# Reshaping a nanobody interface against human TNFAIP8L1

The target was human tumor necrosis factor alpha-induced protein 8-like protein 1: MDTFSTKSLALQAQKKLLSKMASKAVVAVLVDDTSSEVLDELYRATREFTRSRKEAQKMLKNLVKVALKLGLLLRGDQLGGEELALLRRFRHRARCLAMTAVSFHQVDFTFDRRVLAAGLLECRDLLHQAVGPHLTAKSHGRINHVFGHLADCDFLAALYGPAEPYRSHLRRICEGLGRMLDEGSL

The starting binder was a 118-residue nanobody: QVQLVESGGGLVQPGGSLRLSCAASGFTISSYWMTWVRQAPGKGPEWIAVIFRKGSTQRTDSTKGRFTISRDNAKNTLYLQMTSLKPEDTALYYCAKLNTTPGGSGYRGPGTQVTVSS

Here is the predicted structure of the unmutated complex.
């Protein structure tokens, strides 16, 4: 039985990151239950698609590490006004994308993977610009890996296809995204 | 029994304005997320705007603030106010209900055509 947990992965990544810092400020990583549930389902869908626990864990680890580093930049007040404006655009685009993803799931629109893929790549580009010189080339590589997988048109076609377990994973992802949007936490 | 019927579309010149309406029956629109989605010929559907249950809204960047979603709860009607229309806004515009509760499903109307051409 695969017992993957985003909360456990995030805690491990946080401990490693904090051991390299002079200040031990605790960063609450993707800590609410809804975010963790969405990412756990994304892990399971990725594992199904790649048929690899290792590849799915790598994708989630990269996502969590990027989120942690962004959180530390924000808490350290290291981003200027222009970079903060880019992050606001990123969040707005991510919310629009989440609404699109939920809409394609709930309503019988003709599914078009290209709409989702384009939106994901726009979010990727905004994130690269916003964090620019503040993160290393390795971290920018993690961003590319995560969004490259999410925007993969074959993955999106599988996720939105009729077959289990993808139908169940998508449903749970969209229910979680809906709650995040309703609560304002996305 | 759930029904959404869009209206207000038509032919309009560039720079013009239109207000789309969506009459809802069989449910109370303020109890759900209500959205507008458009689909241009040969393109995939594009989400435009949402109004949440408590009345706050969010809209896509691609329309650059030219479109505003609103509702009239007494009339159980959703609106999309469109201004400064451009040829690229030509599309079939759908009203849709989204459900965020577990097991819930959404619904869309048949759409209303907006054509922006001189």
């Amino acid at each position: 039985m695969d017992t993957f947990s985003t909360k456990s992965l995030a805690l491990q990544a946080q401990k490693k990151l904090l051991s390299k810092m002079a200040s031990k400020a605790v960063v609450a990583v993707l800590v609410d239950d809804t975010s963790s549930e969405v990412l756990d389902e994304l892990y399971r869908a990725t594992r199904e698609f790649t048929r690899s626990r290792k590849e799915a864990q790598k994708m989630l680890k990269n996502l969590v590490k990027v989120a942690l580093k962004l959180g530390l930049l924000l808490r350290g007040d290291q981003l200027g006004g222009e970079e903060l404006a880019l992050l606001r655009r990123f969040r707005h685009r991510a919310r629009c994308l989440a609404m699109t993803a939920v809409s394609f799931h709930q309503v019988d629109f003709t599914f078009d993977r290209r709409v989702l893929a384009a939106g994901l790549l726009e979010c990727r580009d905004l994130l690269h610009q916003a964090v620019g010189p503040h993160l290393t080339a390795k971290s920018h590589g993690r961003i590319n890996h995560v969004f490259g997988h999410l925007a993969d048109c074959d993955f999106l076609a599988a996720l939105y296809g009729p077959a289990e377990p993808y139908r169940s994973h998508l449903r749970r992802i969209c229910e979680g995204l809906g709650r995040m949007l309703d609560e304002g936490s996305l | 029994q759930v029904q959404l019927v869009e209206s207000g579309g038509g032919l309009v010149q560039p720079g013009g304005s239109l207000r789309l309406s969506c009459a809802a029956s069989g449910f109370t629109i303020s109890s759900y997320w209500m959205t507008w989605v458009r689909q241009a010929p040969g393109k995939g559907p594009e989400w435009i705007a949402v109004i949440f249950r408590k009345g706050s809204t969010q809209r896509t960047d691609s329309t650059k603030g030219r479109f505003t979603i609103s509702r009239d709860n007494a009339k159980n009607t959703l609106y999309l106010q469109m201004t400064s229309l451009k040829p690229e806004d030509t599309a079939l515009y759908y009203c849709a209900k989204l459900n965020t509760t577990p097991g819930g499903s959404g619904y869309r109307g048949p759409g209303t055509q907006v054509t922006v051409s001189s």

The site spanned two helical stretches of the target, around H92–V107 and E175–D182, and the loop carrying F109. The nanobody's W33 bridged the helices, while its W47, V50 and F52 gathered around target M99. Framework residues V37, P45, Y94 and R108 met target F109.

Numbering is sequential along each chain and follows no antibody scheme. All structures and outcomes here were computed, and none was measured in an assay.

## R59Y

R59Y in CDR2 slightly improved the modelled interface and became the current lead. Both residues hydrogen-bonded to target H92 through their backbone, so the contacts did not explain the gain. Removing a positive charge near the target's R93 and R95 may have helped.

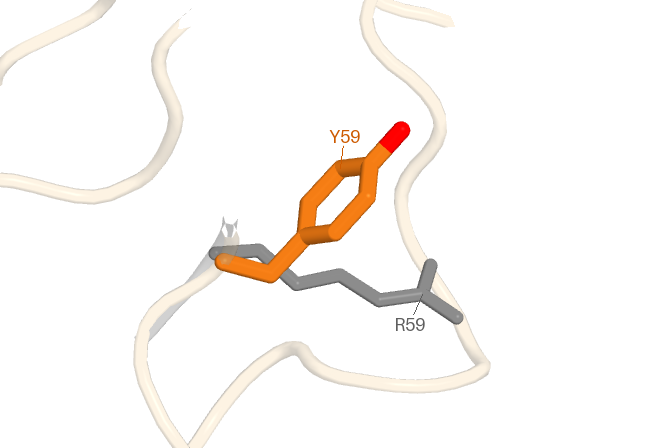
R59Y, with the old side chain gray and the new one orange; target residues, blue in close-ups, are too distant to appear here. In every panel, a dashed line is a polar contact in that particular model; the description keeps to bonds found in a majority of the models.

## L98F

With L98F in CDR3, predicted affinity stayed about level. The ring lay against target M99 and V102, whereas leucine had met Q106. This looked like an even exchange of packing partners, and leucine was kept.

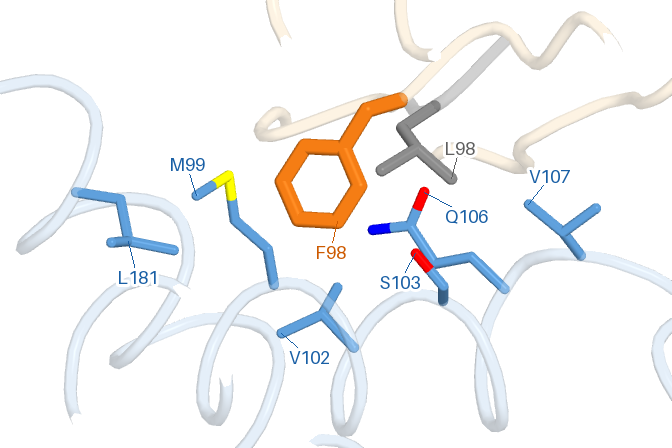
L98F among target M99, V102, S103, Q106, V107 and L181.

## G106S

G106S in CDR3 lowered predicted affinity and was dropped. Glycine had made a backbone-to-backbone hydrogen bond with target Q106. Serine packed against that residue and bonded to its backbone, but the original pairing was gone, as was binder L98's contact there.

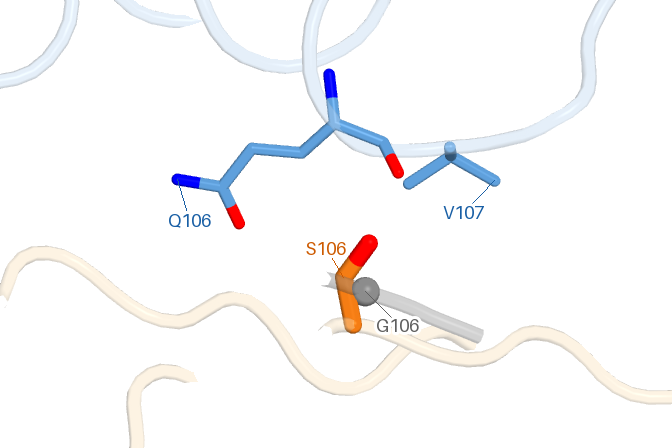
G106S beside target Q106 and V107.

## G106W

The modelled interface deteriorated with G106W. Tryptophan also replaced the main-chain pairing with packing and another bond to the backbone of target Q106. Elsewhere, binder Y59 lost its bond to target H92 and binder Y94 left target F109, suggesting that the bulk shifted the fit.

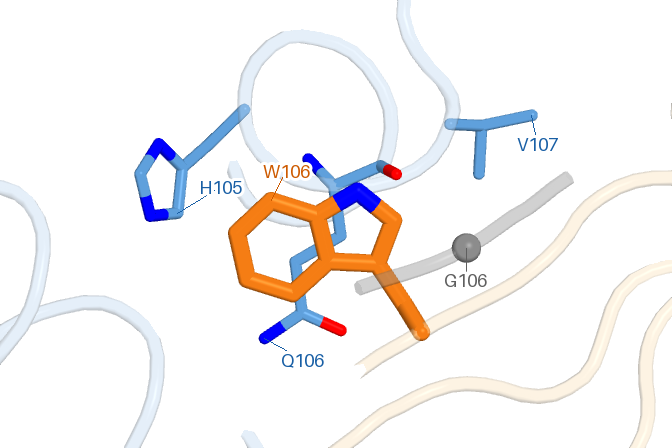
G106W with target H105, Q106 and V107.

## P102N

P102N in CDR3 made no appreciable difference to predicted affinity and was not kept. Proline and asparagine both only grazed target E175, so the new amide found no steady partner on the target.

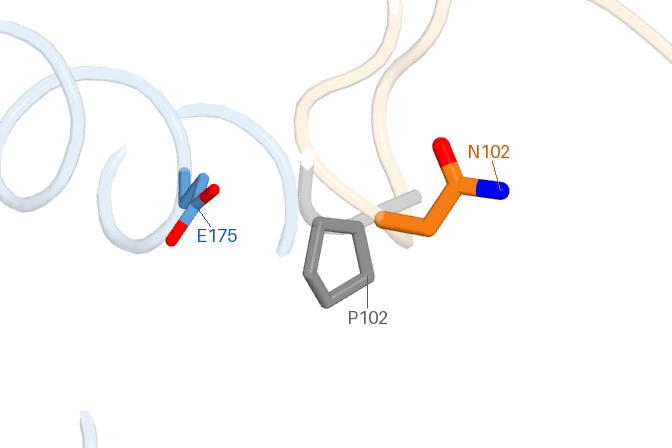
P102N near target E175.

## Y59V/G104D

The double change Y59V/G104D left the modelled interface about as good as the current lead's, and neither change was retained. Valine preserved the backbone bond to target H92, which required no aromatic ring. In CDR3, glycine had brushed target Q106, while aspartate made no consistent contact.

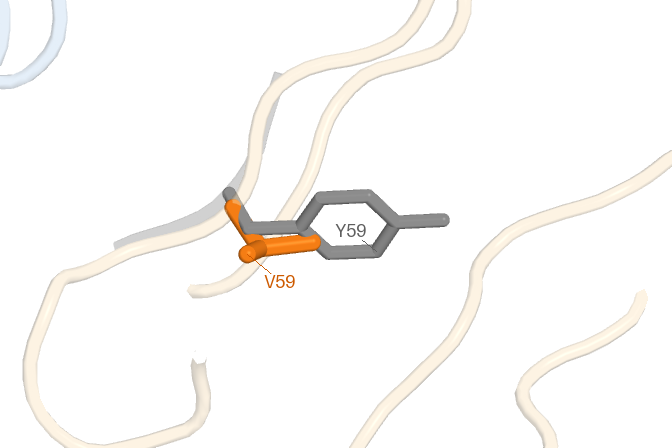
Y59V, with no target residue near enough to draw.

## G106T

Predicted affinity was lower with G106T. Threonine packed against target Q106 and hydrogen-bonded to it, but again the main-chain pairing disappeared. Binder L98 and R108 also lost their packing against target Q106 and V107, respectively.

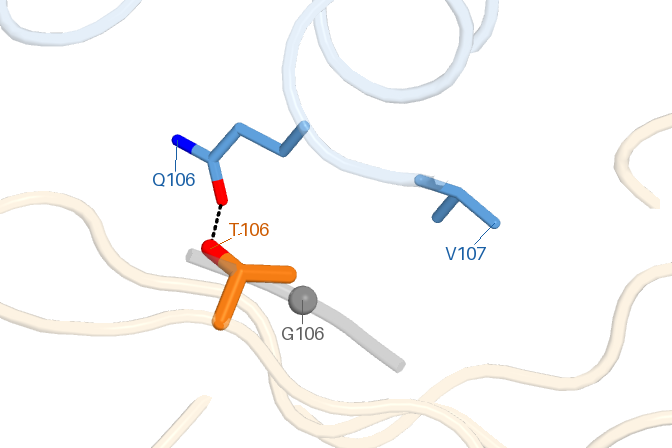
G106T next to target Q106 and V107.

## T35F

T35F in CDR1 was neutral for the modelled interface and was set aside. Threonine had scarcely reached target M99, whereas phenylalanine rested against target S103. Binder W33 lost its contact with M99, which may have offset the added packing.

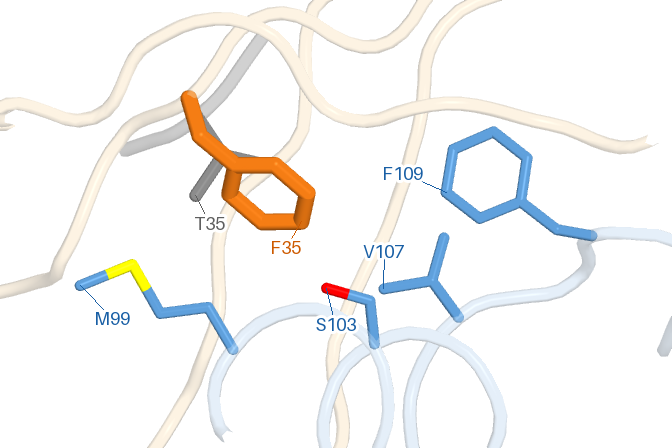
T35F with target M99, S103, V107 and F109.

## G106A

G106A reduced predicted affinity, leaving the R59Y design as the current lead. Alanine touched target Q106 without hydrogen-bonding to it. All four replacements had now lost glycine's main-chain pairing, suggesting that this loop arrangement could not readily accommodate even a methyl group.

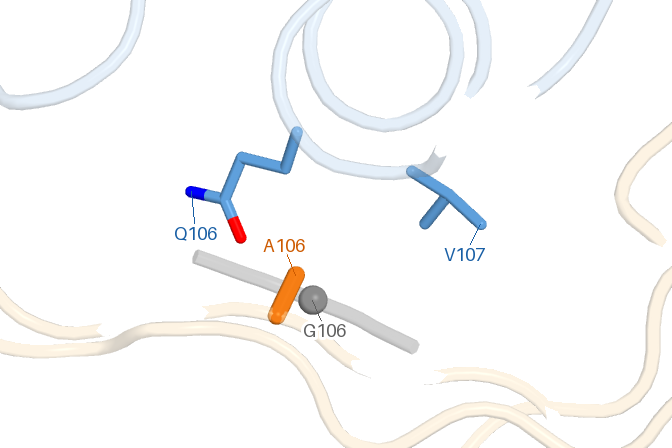
G106A alongside target Q106 and V107.

## S105N

With S105N in CDR3, predicted affinity held steady, and serine stayed. Both small polar residues sat at the fringe of target Q106, and no other contacts changed.

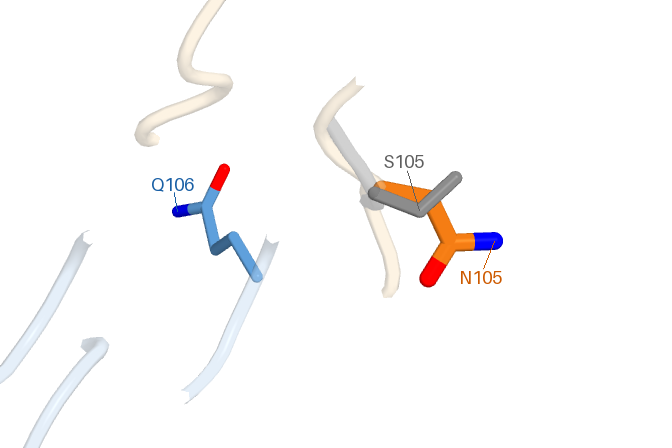
S105N near target Q106.

## W33I/M34T

W33I/M34T in CDR1 improved the modelled interface greatly and became the current lead. Isoleucine kept tryptophan's contacts with target G178 and D182 but gave up M99 and L181. Binder position 34 had no steady target contact before or after.

In CDR2, F52 now reached target L181 and D182, and R53 added a backbone bond to D182. A smaller residue at 33 may have let CDR2 settle against this helix, although neither change was tested alone. The losses included binder R108's packing against target F109 and binder G106's main-chain bond with target Q106.

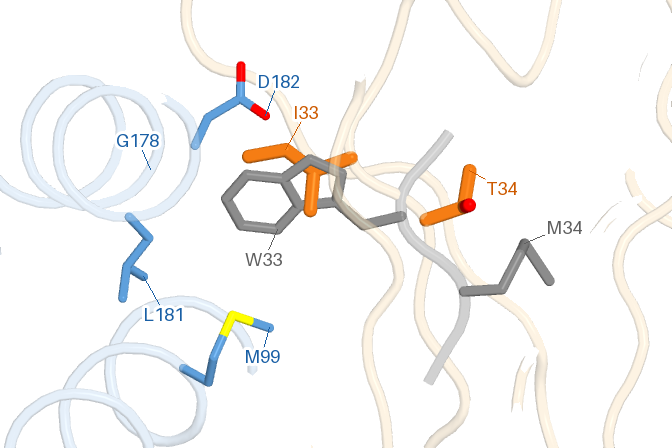
W33I/M34T with target M99, G178, L181 and D182.

## R53K

R53K in CDR2 left predicted affinity essentially unchanged and was not adopted. Lysine retained the backbone bond and packing with target D182 but lacked the salt bridge, suggesting that this ion pair was dispensable.

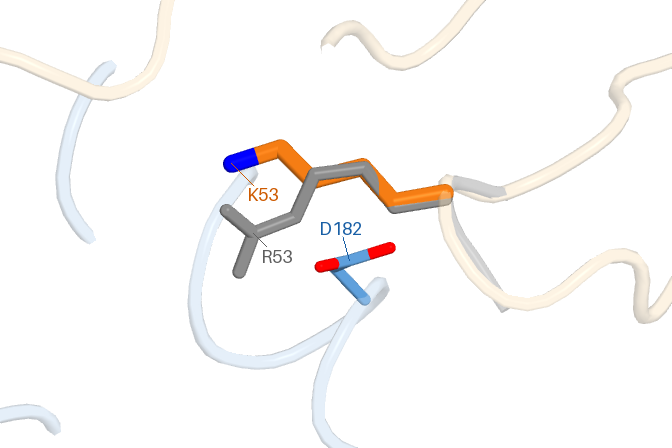
R53K beside target D182.

## F52Y/Q58F

The CDR2 pair F52Y/Q58F brought no clear change in the modelled interface, so the current lead stood. Tyrosine covered target M99, L181 and D182 just as phenylalanine had. At binder position 58, hydrogen bonds to target H92 and R95 gave way to aromatic packing across H92, R95 and C96, possibly a fair trade.

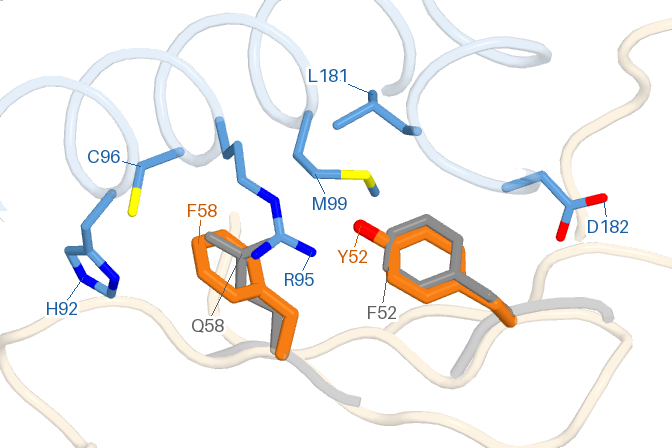
F52Y/Q58F with target H92, R95, C96, M99, L181 and D182.

## G103I

Predicted affinity fell sharply with G103I in CDR3. Isoleucine pressed against target E175, which glycine had only skimmed, and binder N99 lost its hydrogen bond to that glutamate. A branched hydrocarbon beside a carboxylate is a poor match, and the loop may also have needed glycine's flexibility. Binder G106 regained its main-chain bond with target Q106, but that did not rescue the variant.

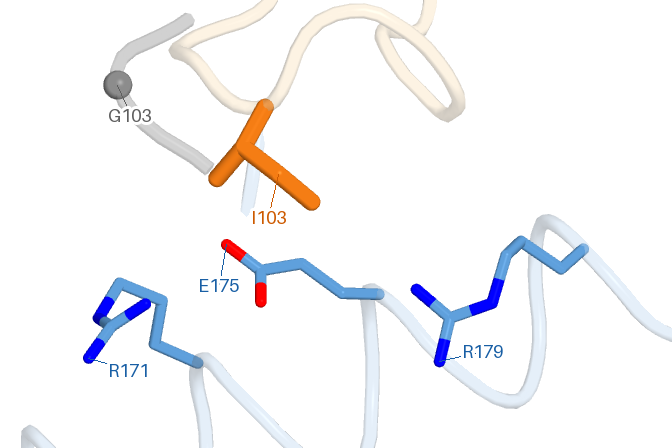
G103I near target R171, E175 and R179, with the old binder laid onto the new pose.

## T101N

T101N in CDR3 had little effect on predicted affinity and was not carried forward. Either polar side chain made only glancing contact with target E175 and R179.

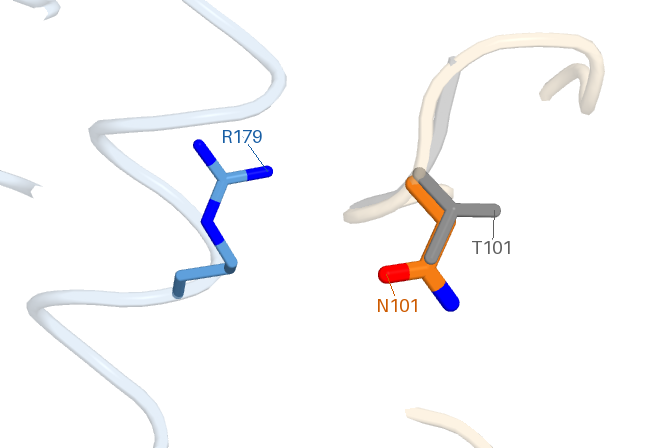
T101N near target R179.

## Y59Q

The modelled interface was about equally good with Y59Q, and tyrosine remained. Both residues lay at the margin of target H92 and C96. Together with the valine variant, this suggested that the earlier gain owed more to losing arginine than to acquiring a ring.

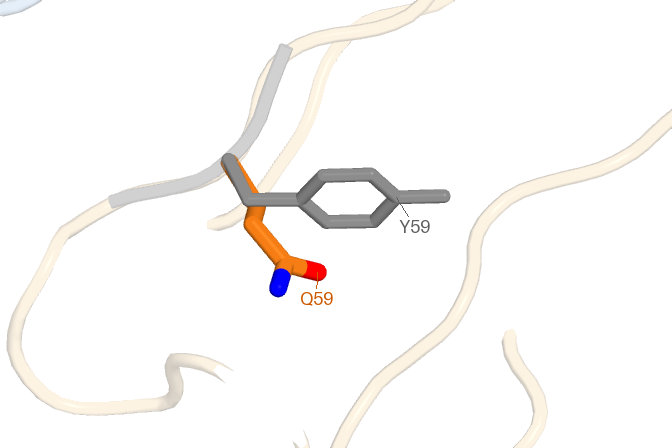
Y59Q, with no target residue within drawing distance.

## R53K/T100F

R53K/T100F roughly matched the current lead in predicted affinity and did not replace it. Lysine kept all of arginine's interactions with target D182. In CDR3, phenylalanine retained the backbone bond to target R179 and packing against G178, while trading packing on R179 for V102, Q106 and E175. The broader contact brought no evident benefit in this pair.

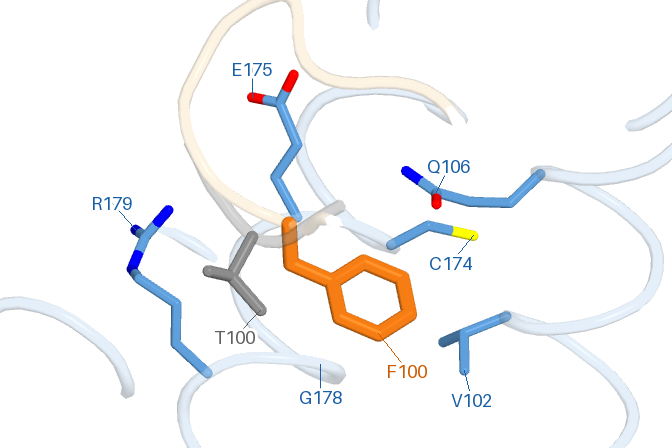
T100F among target V102, Q106, E175, G178 and R179.

## G106S with I33 and T34 present

G106S, made on the current lead carrying W33I/M34T/R59Y, raised predicted affinity slightly and was kept. Glycine now hardly touched target Q106, whereas serine packed against it and bonded to its backbone. Earlier, the same change had cost a main-chain pairing. Here that pairing was already absent, so serine's contacts probably came as a net gain, even though binder L98 drew away from target M99 and V102.

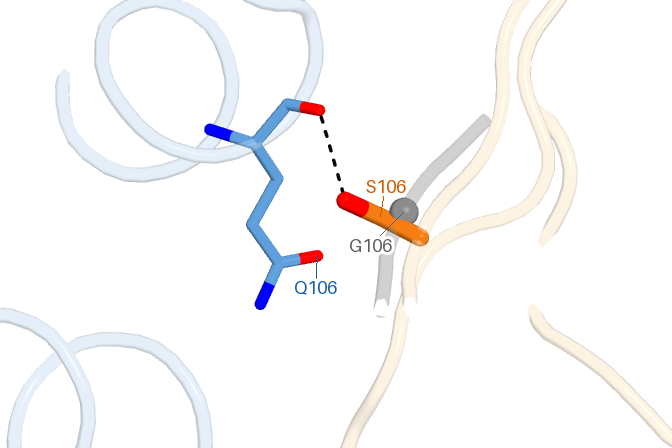
G106S beside target Q106.

## R53K with S106 present

R53K produced no real shift in predicted affinity, and arginine was retained. Lysine reproduced the backbone bond, packing and salt bridge with target D182, consistent with either basic residue serving here.

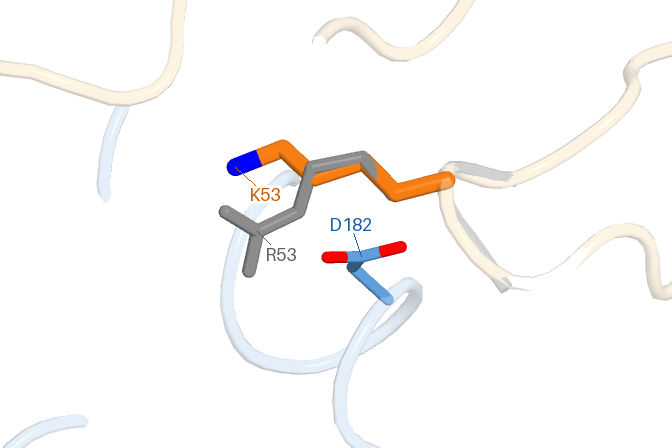
R53K next to target D182.

## What the predictions favor

The best design was W33I/M34T/R59Y/G106S, with a confidently modelled interface and far higher predicted affinity than the start.

Its sequence was: QVQLVESGGGLVQPGGSLRLSCAASGFTISSYITTWVRQAPGKGPEWIAVIFRKGSTQYTDSTKGRFTISRDNAKNTLYLQMTSLKPEDTALYYCAKLNTTPGGSSYRGPGTQVTVSS

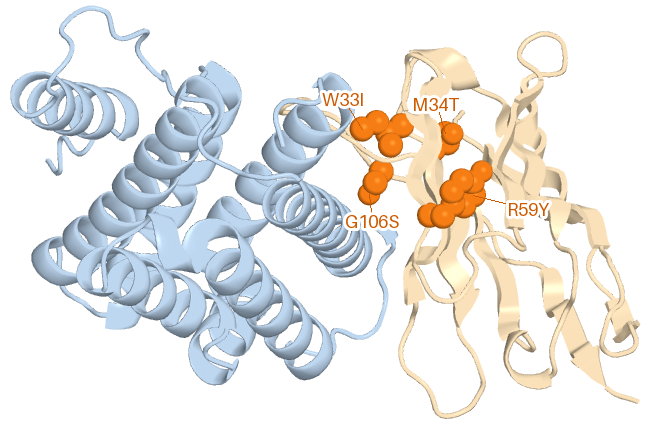
The whole complex, with the target pale blue, the binder pale orange and the changed side chains as orange spheres.

The favored models kept a hydrophobic center, with binder W47, V50 and F52 around target M99, and binder V37, P45 and Y94 around target F109. Polar contacts flanked it: binder Q58 and D61 met target H92, R93 and R95, binder R53 met target D182, and binder N99 and T100 bonded to target Q106, E175 and R179. Many of these positions were never varied, so their importance was inferred from contacts alone.

On the binder, the predictions favor isoleucine at 33 together with threonine at 34, an uncharged residue at 59, and glycine over isoleucine at 103. They accept arginine or lysine at 53, and tyrosine at 52 paired with phenylalanine at 58. At 106 they favor glycine while its backbone pairs with target Q106, and slightly prefer serine once that pairing is gone. They offer no reward for the aromatics tried at 35, 98 and 100, and argue against hydrophobic bulk at 103, beside target E175.